# A helical minibinder against a Flavobacteriaceae SWIM-type domain-containing protein

The starting design is a 67-residue minibinder that lays its second and third helices against a largely helical surface of its target, a SWIM-type domain-containing protein from Flavobacteriaceae. All structures and outcomes here are computed, not measured, and real binding may differ.

Target sequence: MEKSIAIKSSSSEGIYNVVFKIDKDLISINCNCQAGIMKTLCKHRLDLINGDVSAILDEADISKLTEFLNLIEKSKIPNLYLELNRIESEIKRLNTLKTKMRKEIGFMFSNGF

Starting design: NLSAKDMKQLVDEAADVAEQRGISPEDRELLKNRFPGIFRAYAAAGASKSEIFEKMVGRVENFLAQN

Predicted complex (target, then binder):
């Protein structure tokens, strides 16, 4: 089974196609954007699997998405996405710590140590 | 489409189910962050509140089965 959803780009006037395919219980999701062509994860696919329908050009395609969401929710993807979010939160925390350490070192350089 | 009141009710009920099933506070917060988008997508496709709730329970169960 294969279904295509046309979406509008948030950063350009372009239209992209996200293709959902099922072959023997194997789910694949491909986007013809530059990141998708380069085999890297793109925002277009992430937004769709998180239920963001705002970029979908044809409202009739929303039921295509939810049909695949029924299957995706049983896969490993939702839990991997939760782990990705946990990692991103830790990166934000570490970036804050880095900024604080750089500020402290800079203050010490200016005032003496 | 879901009203803000209905969305809050569904998210709160989902959080209660996840808590009852022993999911950690950290994991419950991560699950809750994803629920509003998913619930809105199902509602936009014509799902009722009860159908959305059933999908949520299934998601919580799948989370437990994979952890």
């Amino acid at each position: 089974m294969e279904k295509s959803i046309a979406i509008k780009s948030s950063s350009s006037e372009g239209i992209y196609n996200v293709v959902f395919k099922i072959d023997k219980d194997l789910i694949s999701i491909n986007c013809n954007c530059q990141a998708g062509i380069m085999k890297t994860l793109c925002k277009h696919r992430l937004d769709l699997i998180n239920g963001d329908v705002s970029a979908i050009l044809d409202e009739a395609d929303i039921s295509k998405l939810t049909e695949f969401l029924n299957l995706i929710e049983k896969s490993k993807i939702p839990n991997l996405y939760l782990e990705l979010n946990r990692i991103e939160s830790e990166i934000k925390r570490l970036n804050t710590l880095k900024t604080k350490m750089r500020k402290e070192i800079g203050f010490m350089f200016s005032n003496g140590f | 489409n879901l009203s803000a009141k209905d969305m809050k009710q569904l998210v709160d009920e989902a959080a209660d189910v996840a808590e009852q099933r022993g999911i950690s506070p950290e994991d419950r917060e991560l699950l809750k962050n994803r629920f509003p988008g998913i619930f809105r997508a199902y509602a936009a496709a014509g799902a009722s509140k009860s159908e959305i709730f059933e999908k949520m329970v299934g998601r919580v169960e799948n989370f437990l089965a994979q952890n």

On the binder's helix 2, Glu26 and Asp27 form salt bridges with the target's Arg86, while Leu30 and Leu31 rest against its Arg86 and Leu82. Further along, the binder's Arg34, Ile38, Ala41, Tyr42, Ala44 and Ala45 cover the target's Asn50, Gly51 and the helix bearing Ile62, Thr66 and Leu69. Helix 3 offers Lys55, Arg59, Asn62, Phe63 and Gln66 to the target's stretch from Asn70 to Leu82.

Each round edits the binder's parent sequence, meaning the best design so far, and is judged against it.

## Helices 2 and 3 across the site

Is the interaction with the target likely to be reinforced by Arg34→Ile/Ala44→Val/Asn62→Phe?

No, it is likely to be severely undermined. In the parent, Arg34 hydrogen-bonds to the target's Asn50 and Ile49 backbone, lies against Tyr81 and pairs with Glu73. The binder's Asn62 bonds to the backbone of that same Glu73, and its Ala44 touches the target's Ile62. The variant has no reliably modelled placement. Losing polar side chains at 34 and 62 may be responsible, but the three edits cannot be separated.

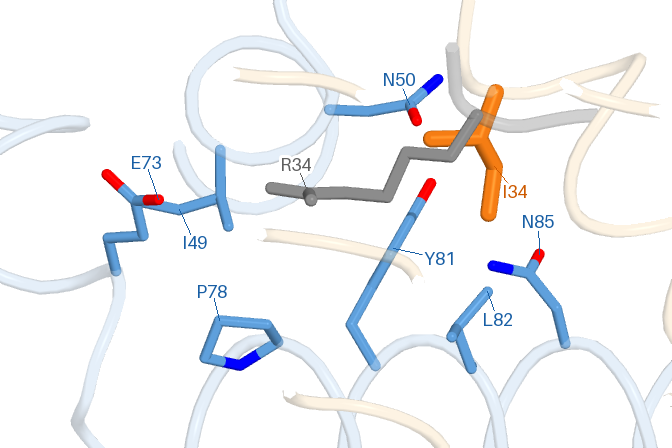
Arg34→Ile beside the target's Ile49, Asn50, Glu73 and Tyr81, with the old side chain gray, the new one orange and target residues blue. The close-ups each come from a single predicted structure, whose polar contacts are dashed; the text counts only contacts that most of the models share.

Is the Arg34→Glu/Ala45→Ser/Gln66→Asn variant expected to keep, gain or lose binding?

It is likely to keep it, and the parent stays. Glu34 gives up the arginine's bonds and only grazes the target's Pro78, Tyr81 and Leu82. Ser45 still meets the target's Thr66 but no longer Ile62, and the shorter Asn66 drops the glutamine's bonds to the target's Lys74, Ser75 and Asn79. The binder's Ile38 also loses its contacts. In possible compensation, its Lys55 pairs with the target's Glu73 and its Tyr42 settles against Leu69 and Asn70. Arg34's network thus appears replaceable.

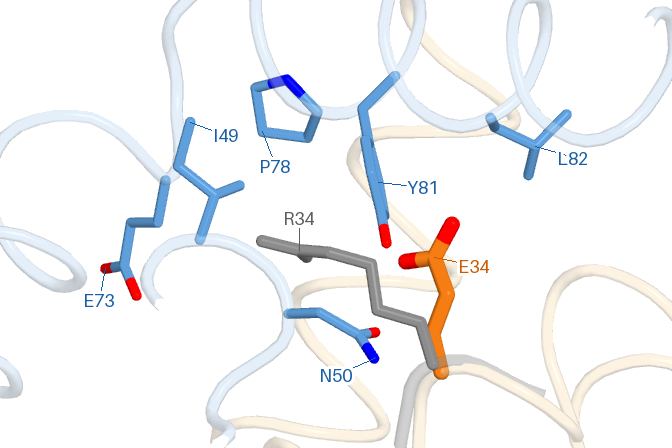
Arg34→Glu with the target's Asn50, Glu73, Pro78, Tyr81 and Leu82.

Is it true that Ala41→Leu/Arg59→Leu/Gln66→Ile would be expected to impair recognition of the target?

Yes, predicted recognition is impaired, and the variant's position on the target becomes uncertain. Ala41 sits against the target's Gly51, where leucine may lack room. Arg59 pairs with the target's Glu73 and, like Gln66, hydrogen-bonds to its Asn79, which neither hydrocarbon replacement can do. Any of these could contribute.

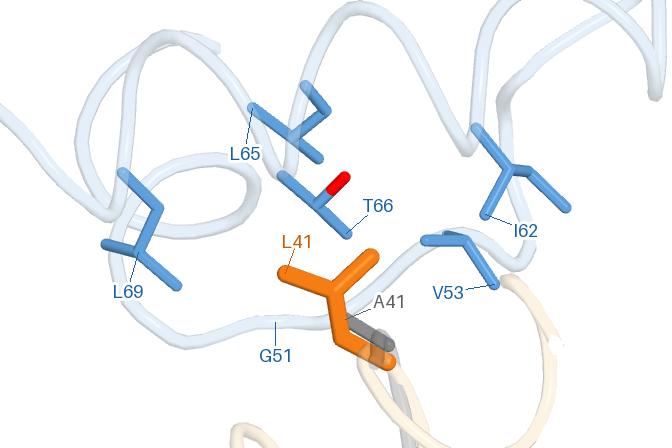
Ala41→Leu near the target's Gly51, Val53, Ile62 and Leu69.

Suppose Gly58→Ser were introduced into the binder. What would happen to its predicted binding?

It would probably weaken. Gly58, in helix 3, has no steady contact with the target, yet with serine there no convincing complex emerges. The contacts do not explain this, though an added side chain might disturb the binder's own packing.

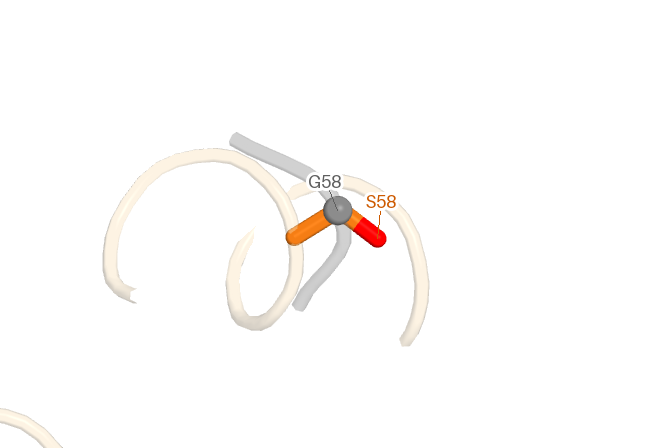
Gly58→Ser, with no target residue close enough to be drawn.

Does the Arg34→Leu/Lys55→Ala/Gln66→Arg variant retain less predicted affinity than the parent sequence?

Yes, far less. Leucine cannot reproduce Arg34's polar bonds, and alanine removes Lys55's hydrogen bond to the target's Asn70. Arginine at 66 brings positive charge to where glutamine bonds with the backbone of the target's Lys74 and Ser75. No dependable arrangement is found, so these remain candidate causes.

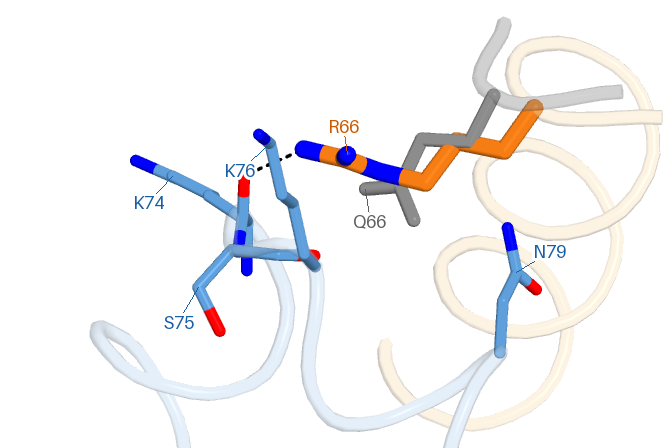
Gln66→Arg beside the target's Lys74, Ser75, Lys76 and Asn79.

Is the interaction likely to be reinforced by Glu26→Gln/Tyr42→Leu/Ala44→Leu?

No, it is likely to be greatly undermined, and the binder cannot be placed with confidence. Gln26 lacks the charge for a salt bridge with the target's Arg86. Leu42 removes a ring that lies on the target's Thr66 and bonds to Asn70, while Leu44 adds bulk facing its Ile62. The blame cannot be assigned to one edit.

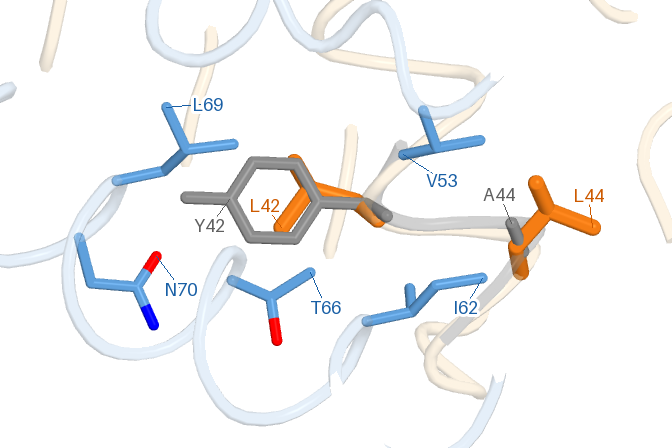
Tyr42→Leu and Ala44→Leu with the target's Val53, Ile62, Thr66, Leu69 and Asn70.

## The middle of helix 2, and helix 1

Is the Arg34→Gln/Tyr42→Phe variant expected to keep, gain or lose binding?

It is likely to gain binding, and it becomes the parent sequence. Gln34 leaves the arginine's partners, instead hydrogen-bonding to the backbone of the target's Pro78 and leaning on Leu82. Phe42 lacks the hydroxyl that bonded to the target's Asn70, but its ring lies across Thr66, Leu69 and Asn70.

The neighbours shift too. The binder's Ile38 lets go, its Arg40 bonds to the target's Asn50 backbone, its Arg59 bonds to the Pro78 backbone, and its Lys55 pairs with Glu73. That last pairing also appeared with Glu34, suggesting that removing Arg34 frees the target's Glu73 for the lysine. Neither edit is tested alone, so they share the credit.

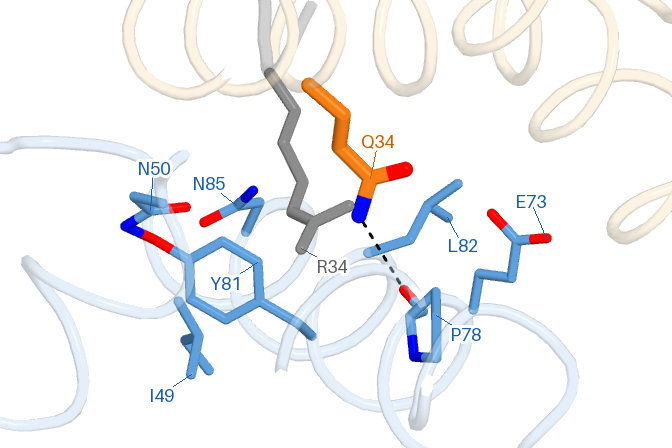
Arg34→Gln with the target's Asn50, Glu73, Pro78, Tyr81 and Leu82.

Is it true that Met7→Arg would be expected to impair recognition?

No, predicted recognition improves, and Arg7 is carried forward. Position 7 lies in helix 1, and neither side chain makes steady contact with the target. The contacts offer no explanation, so any benefit is presumably indirect.

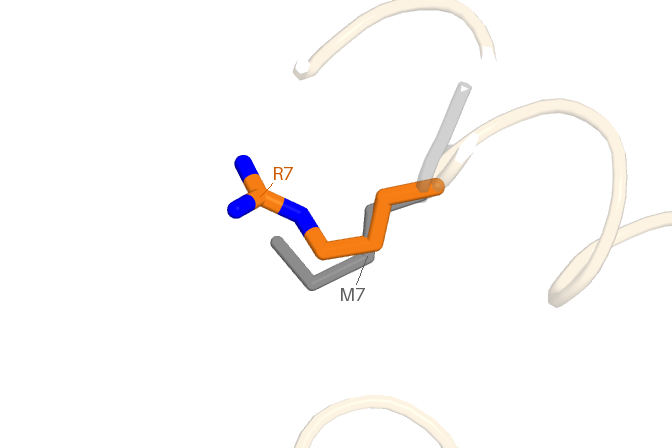
Met7→Arg, with no target residue near enough to be shown.

## Helix 3 and positions away from the target

Suppose Ala4→Glu/Phe63→Tyr were introduced. What would happen to predicted binding?

Probably little would change, and the parent is kept. Position 4, in helix 1, stays clear of the target with either residue. Tyr63 rests on the target's Leu82 just as phenylalanine does, and its hydroxyl finds no target partner. The ring seems to be what this contact uses.

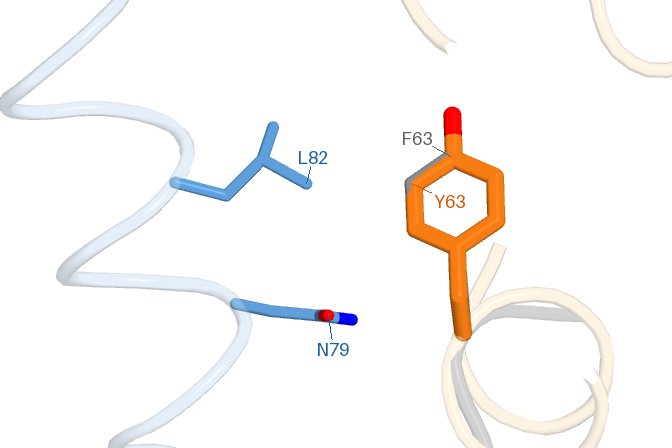
Phe63→Tyr beside the target's Asn79 and Leu82.

Does the Arg40→Leu/Gln66→Ala variant retain less predicted affinity than the parent sequence?

Yes, much less. Leu40 loses the hydrogen bond to the target's Asn50 backbone and merely brushes Gly51. Ala66 still touches the target's Asn79 but cannot bond to it or to the Lys74 and Ser75 backbone. The binder's Gln34 and Arg59 also lose bonds, to the target's Pro78 and Asn79 respectively, and its Ala44 leaves the target's Val53. Stripping polar anchors from both helices plausibly loosens the whole interface, though each edit's share is unknown.

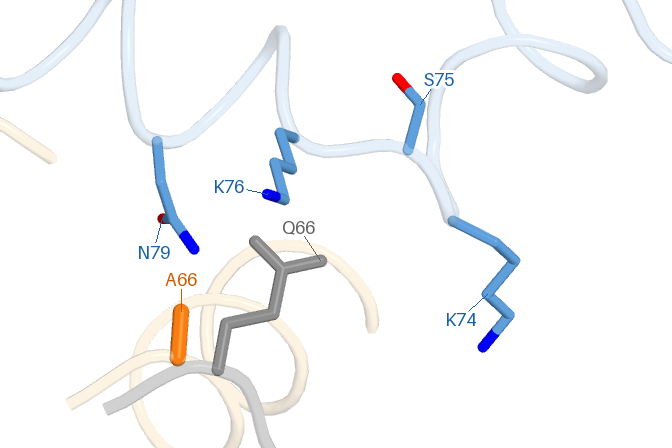
Gln66→Ala with the target's Lys74, Ser75, Lys76 and Asn79.

Is the interaction likely to be reinforced by Arg59→Thr?

No, it is likely to be badly undermined. Arg59 lies against the target's Pro78 and hydrogen-bonds to that residue's backbone and to Asn79. Threonine makes no lasting contact, apparently being too short to use its hydroxyl. The binder's Ala44 also parts from the target's Val53, and its Gln66 loses the bond to Lys74.

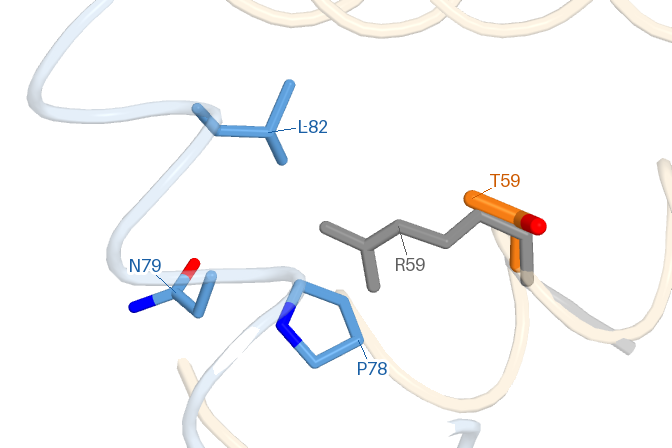
Arg59→Thr near the target's Pro78, Asn79 and Leu82.

Is the Arg59→Val variant expected to keep, gain or lose binding?

It is likely to lose a great deal. Valine also falls short of the target. The binder's Arg40 gains a bond to the target's Gly51 backbone, but its Glu26 separates from Arg86 and its Ala44 from Val53. Polar threonine and nonpolar valine fare alike, suggesting that this position needs arginine's reach and hydrogen-bonding tip. Both are also branched near the backbone, which suits helices poorly.

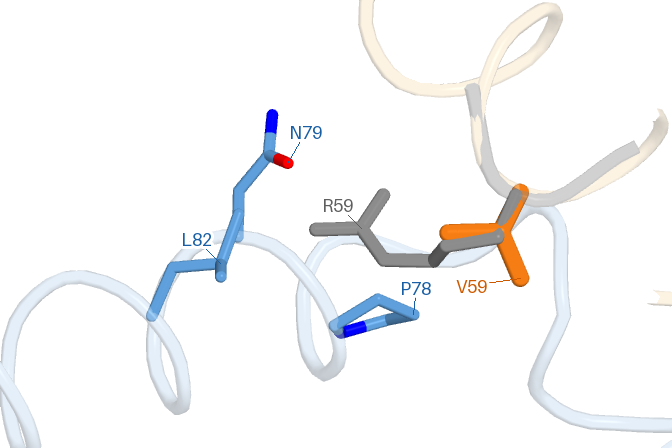
Arg59→Val near the target's Pro78, Asn79 and Leu82.

Is it true that Pro25→Glu/Pro36→Ala/Phe63→Tyr would be expected to impair recognition?

No, predicted recognition improves, and all three edits enter the parent sequence. Positions 25 and 36 have no steady target contact before or after, and Tyr63 keeps the ring on the target's Leu82, so the contacts do not account for the gain. Replacing prolines may steady helix 2, particularly at 36, where proline interrupts backbone hydrogen bonding. Tyr63 appeared earlier in a neutral round, which fits that reading without proving it.

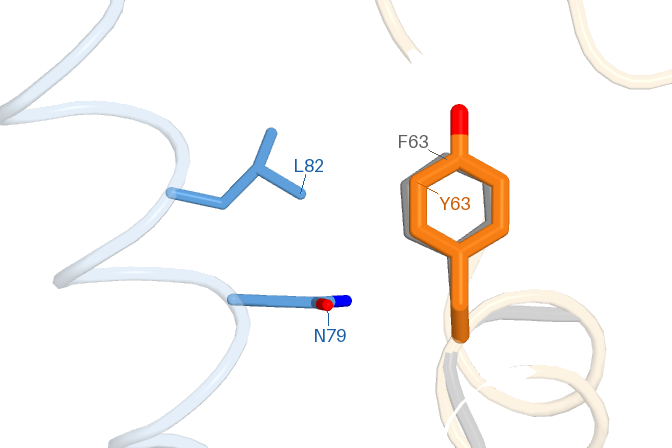
Phe63→Tyr shown with the target's Asn79 and Leu82.

## The target-facing side of helix 2

Suppose Phe42→Leu were introduced. What would happen to predicted binding?

It would probably weaken sharply. Leucine holds on to the target's Thr66 but loses Leu69 and Asn70. The target's Glu73 switches its salt bridge from the binder's Lys55 to Arg59, which gives up its bond to the Pro78 backbone. The binder's Asn62 also moves its bond from that glutamate's backbone to the side chain. Hydrophobicity alone seems insufficient at 42, where a broad ring may help hold both helices in position.

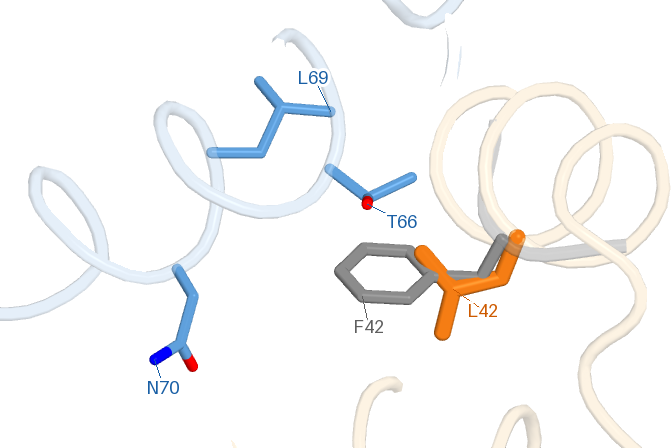
Phe42→Leu against the target's Thr66, Leu69 and Asn70.

Does the Gln34→Phe variant retain less predicted affinity than the parent sequence?

Yes, far less. The ring spreads over the target's Pro78, Tyr81 and Leu82 but cannot make glutamine's hydrogen bond to the Pro78 backbone. The binder's Arg59 loses its bond there too and again displaces Lys55 as the partner of the target's Glu73. Covering that backbone without bonding to it may cost more than the extra packing returns. Isoleucine and leucine at 34 also belonged to losing variants, though alongside other edits.

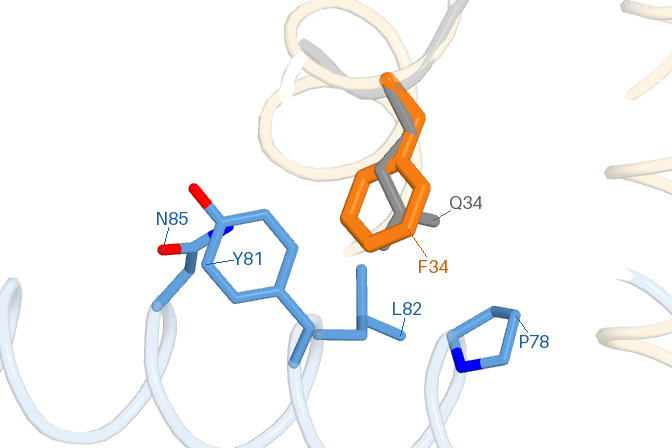
Gln34→Phe beside the target's Pro78, Tyr81, Leu82 and Asn85.

Is the interaction likely to be reinforced by Arg40→Pro?

No, it is likely to be heavily undermined. The bond to the target's Asn50 backbone disappears, and proline only skims Gly51 and Val53. The binder's Ala44 also loses touch with the target's Val53. Both of these losses occurred in the Leu40 variant too, which points to arginine as an anchor here, although proline may additionally distort helix 2.

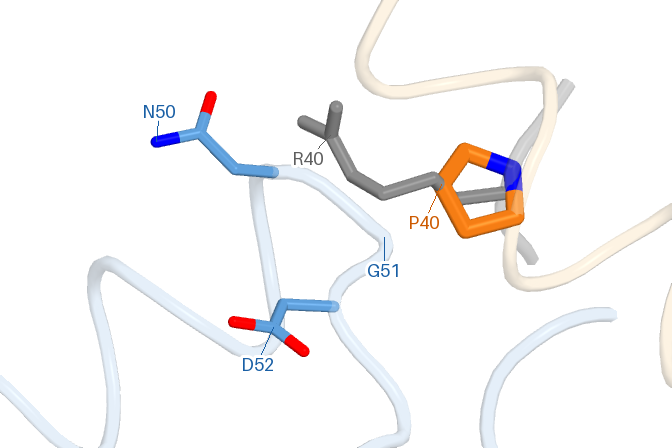
Arg40→Pro near the target's Asn50, Gly51 and Asp52.

Is the Gly37→Ser/Phe42→Trp/Lys55→Asn variant expected to keep, gain or lose binding?

It is likely to lose binding, so the parent stands. Ser37 bonds to the target's Asn50 backbone, where glycine made only faint contact, and Trp42 covers the same target residues as phenylalanine. However, Asn55 scarcely reaches the target's Asn70 and cannot form a salt bridge with Glu73. The binder's Arg59 again trades the Pro78 backbone for Glu73, and its Ala41 leaves the target's Gly51. Losing the lysine is a plausible cause, but so is crowding by the larger residues.

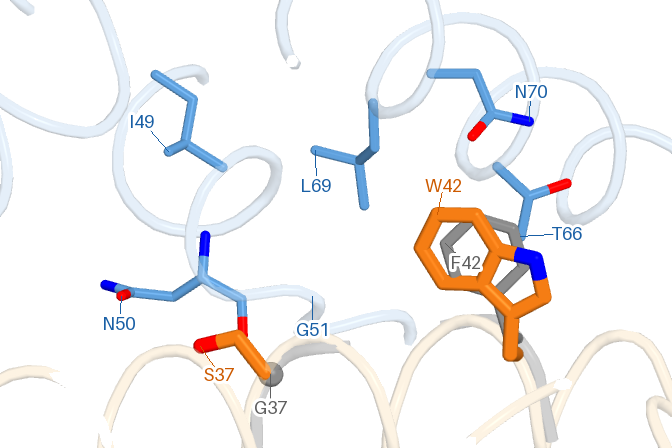
Phe42→Trp and Gly37→Ser with the target's Asn50, Gly51, Thr66, Leu69 and Asn70.

## What the target wants from a binder

The best design overall carries Met7→Arg/Pro25→Glu/Arg34→Gln/Pro36→Ala/Tyr42→Phe/Phe63→Tyr. It is predicted to bind far better than the starting design, with a confidently modelled interface.

Final design: NLSAKDRKQLVDEAADVAEQRGISEEDRELLKNQFAGIFRAFAAAGASKSEIFEKMVGRVENYLAQN

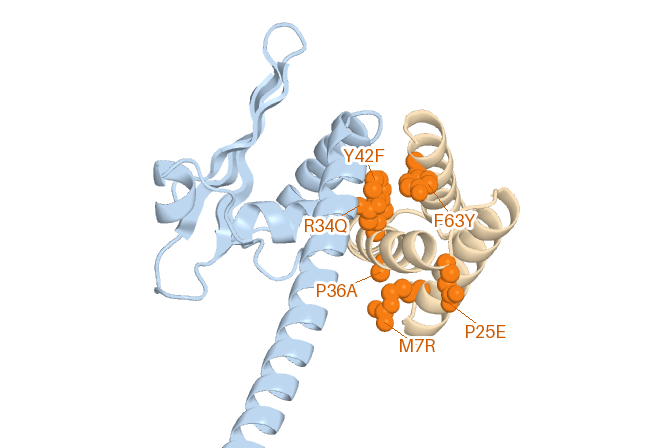
The whole final complex, with the target pale blue, the binder pale orange and the side chains that differ from the start as orange spheres.

The predictions favor long polar side chains that reach the target's backbone: the binder's Gln34 and Arg59 at the target's Pro78, and its Arg40 at Asn50. They also favor Lys55 pairing with the target's Glu73, since several losing variants hand that role to Arg59. The binder's Asn62 and Gln66 add bonds along the target's Glu73 to Asn79, though their individual importance is untested.

For packing, the predictions favor phenylalanine at binder position 42, across the target's Thr66, Leu69 and Asn70, and an aromatic ring at 63 joining Leu30 and Leu31 on the target's Leu82. The best design also keeps its Glu26 and Asp27 opposite the target's Arg86, and small alanines at 41 and 44, which were enlarged only in losing combinations.

In the binder, the predictions argue against short branched residues at 59, phenylalanine at 34, leucine at 42, serine at 58 and proline at 40. More broadly, they discourage trading hydrogen-bonding side chains for hydrophobic bulk.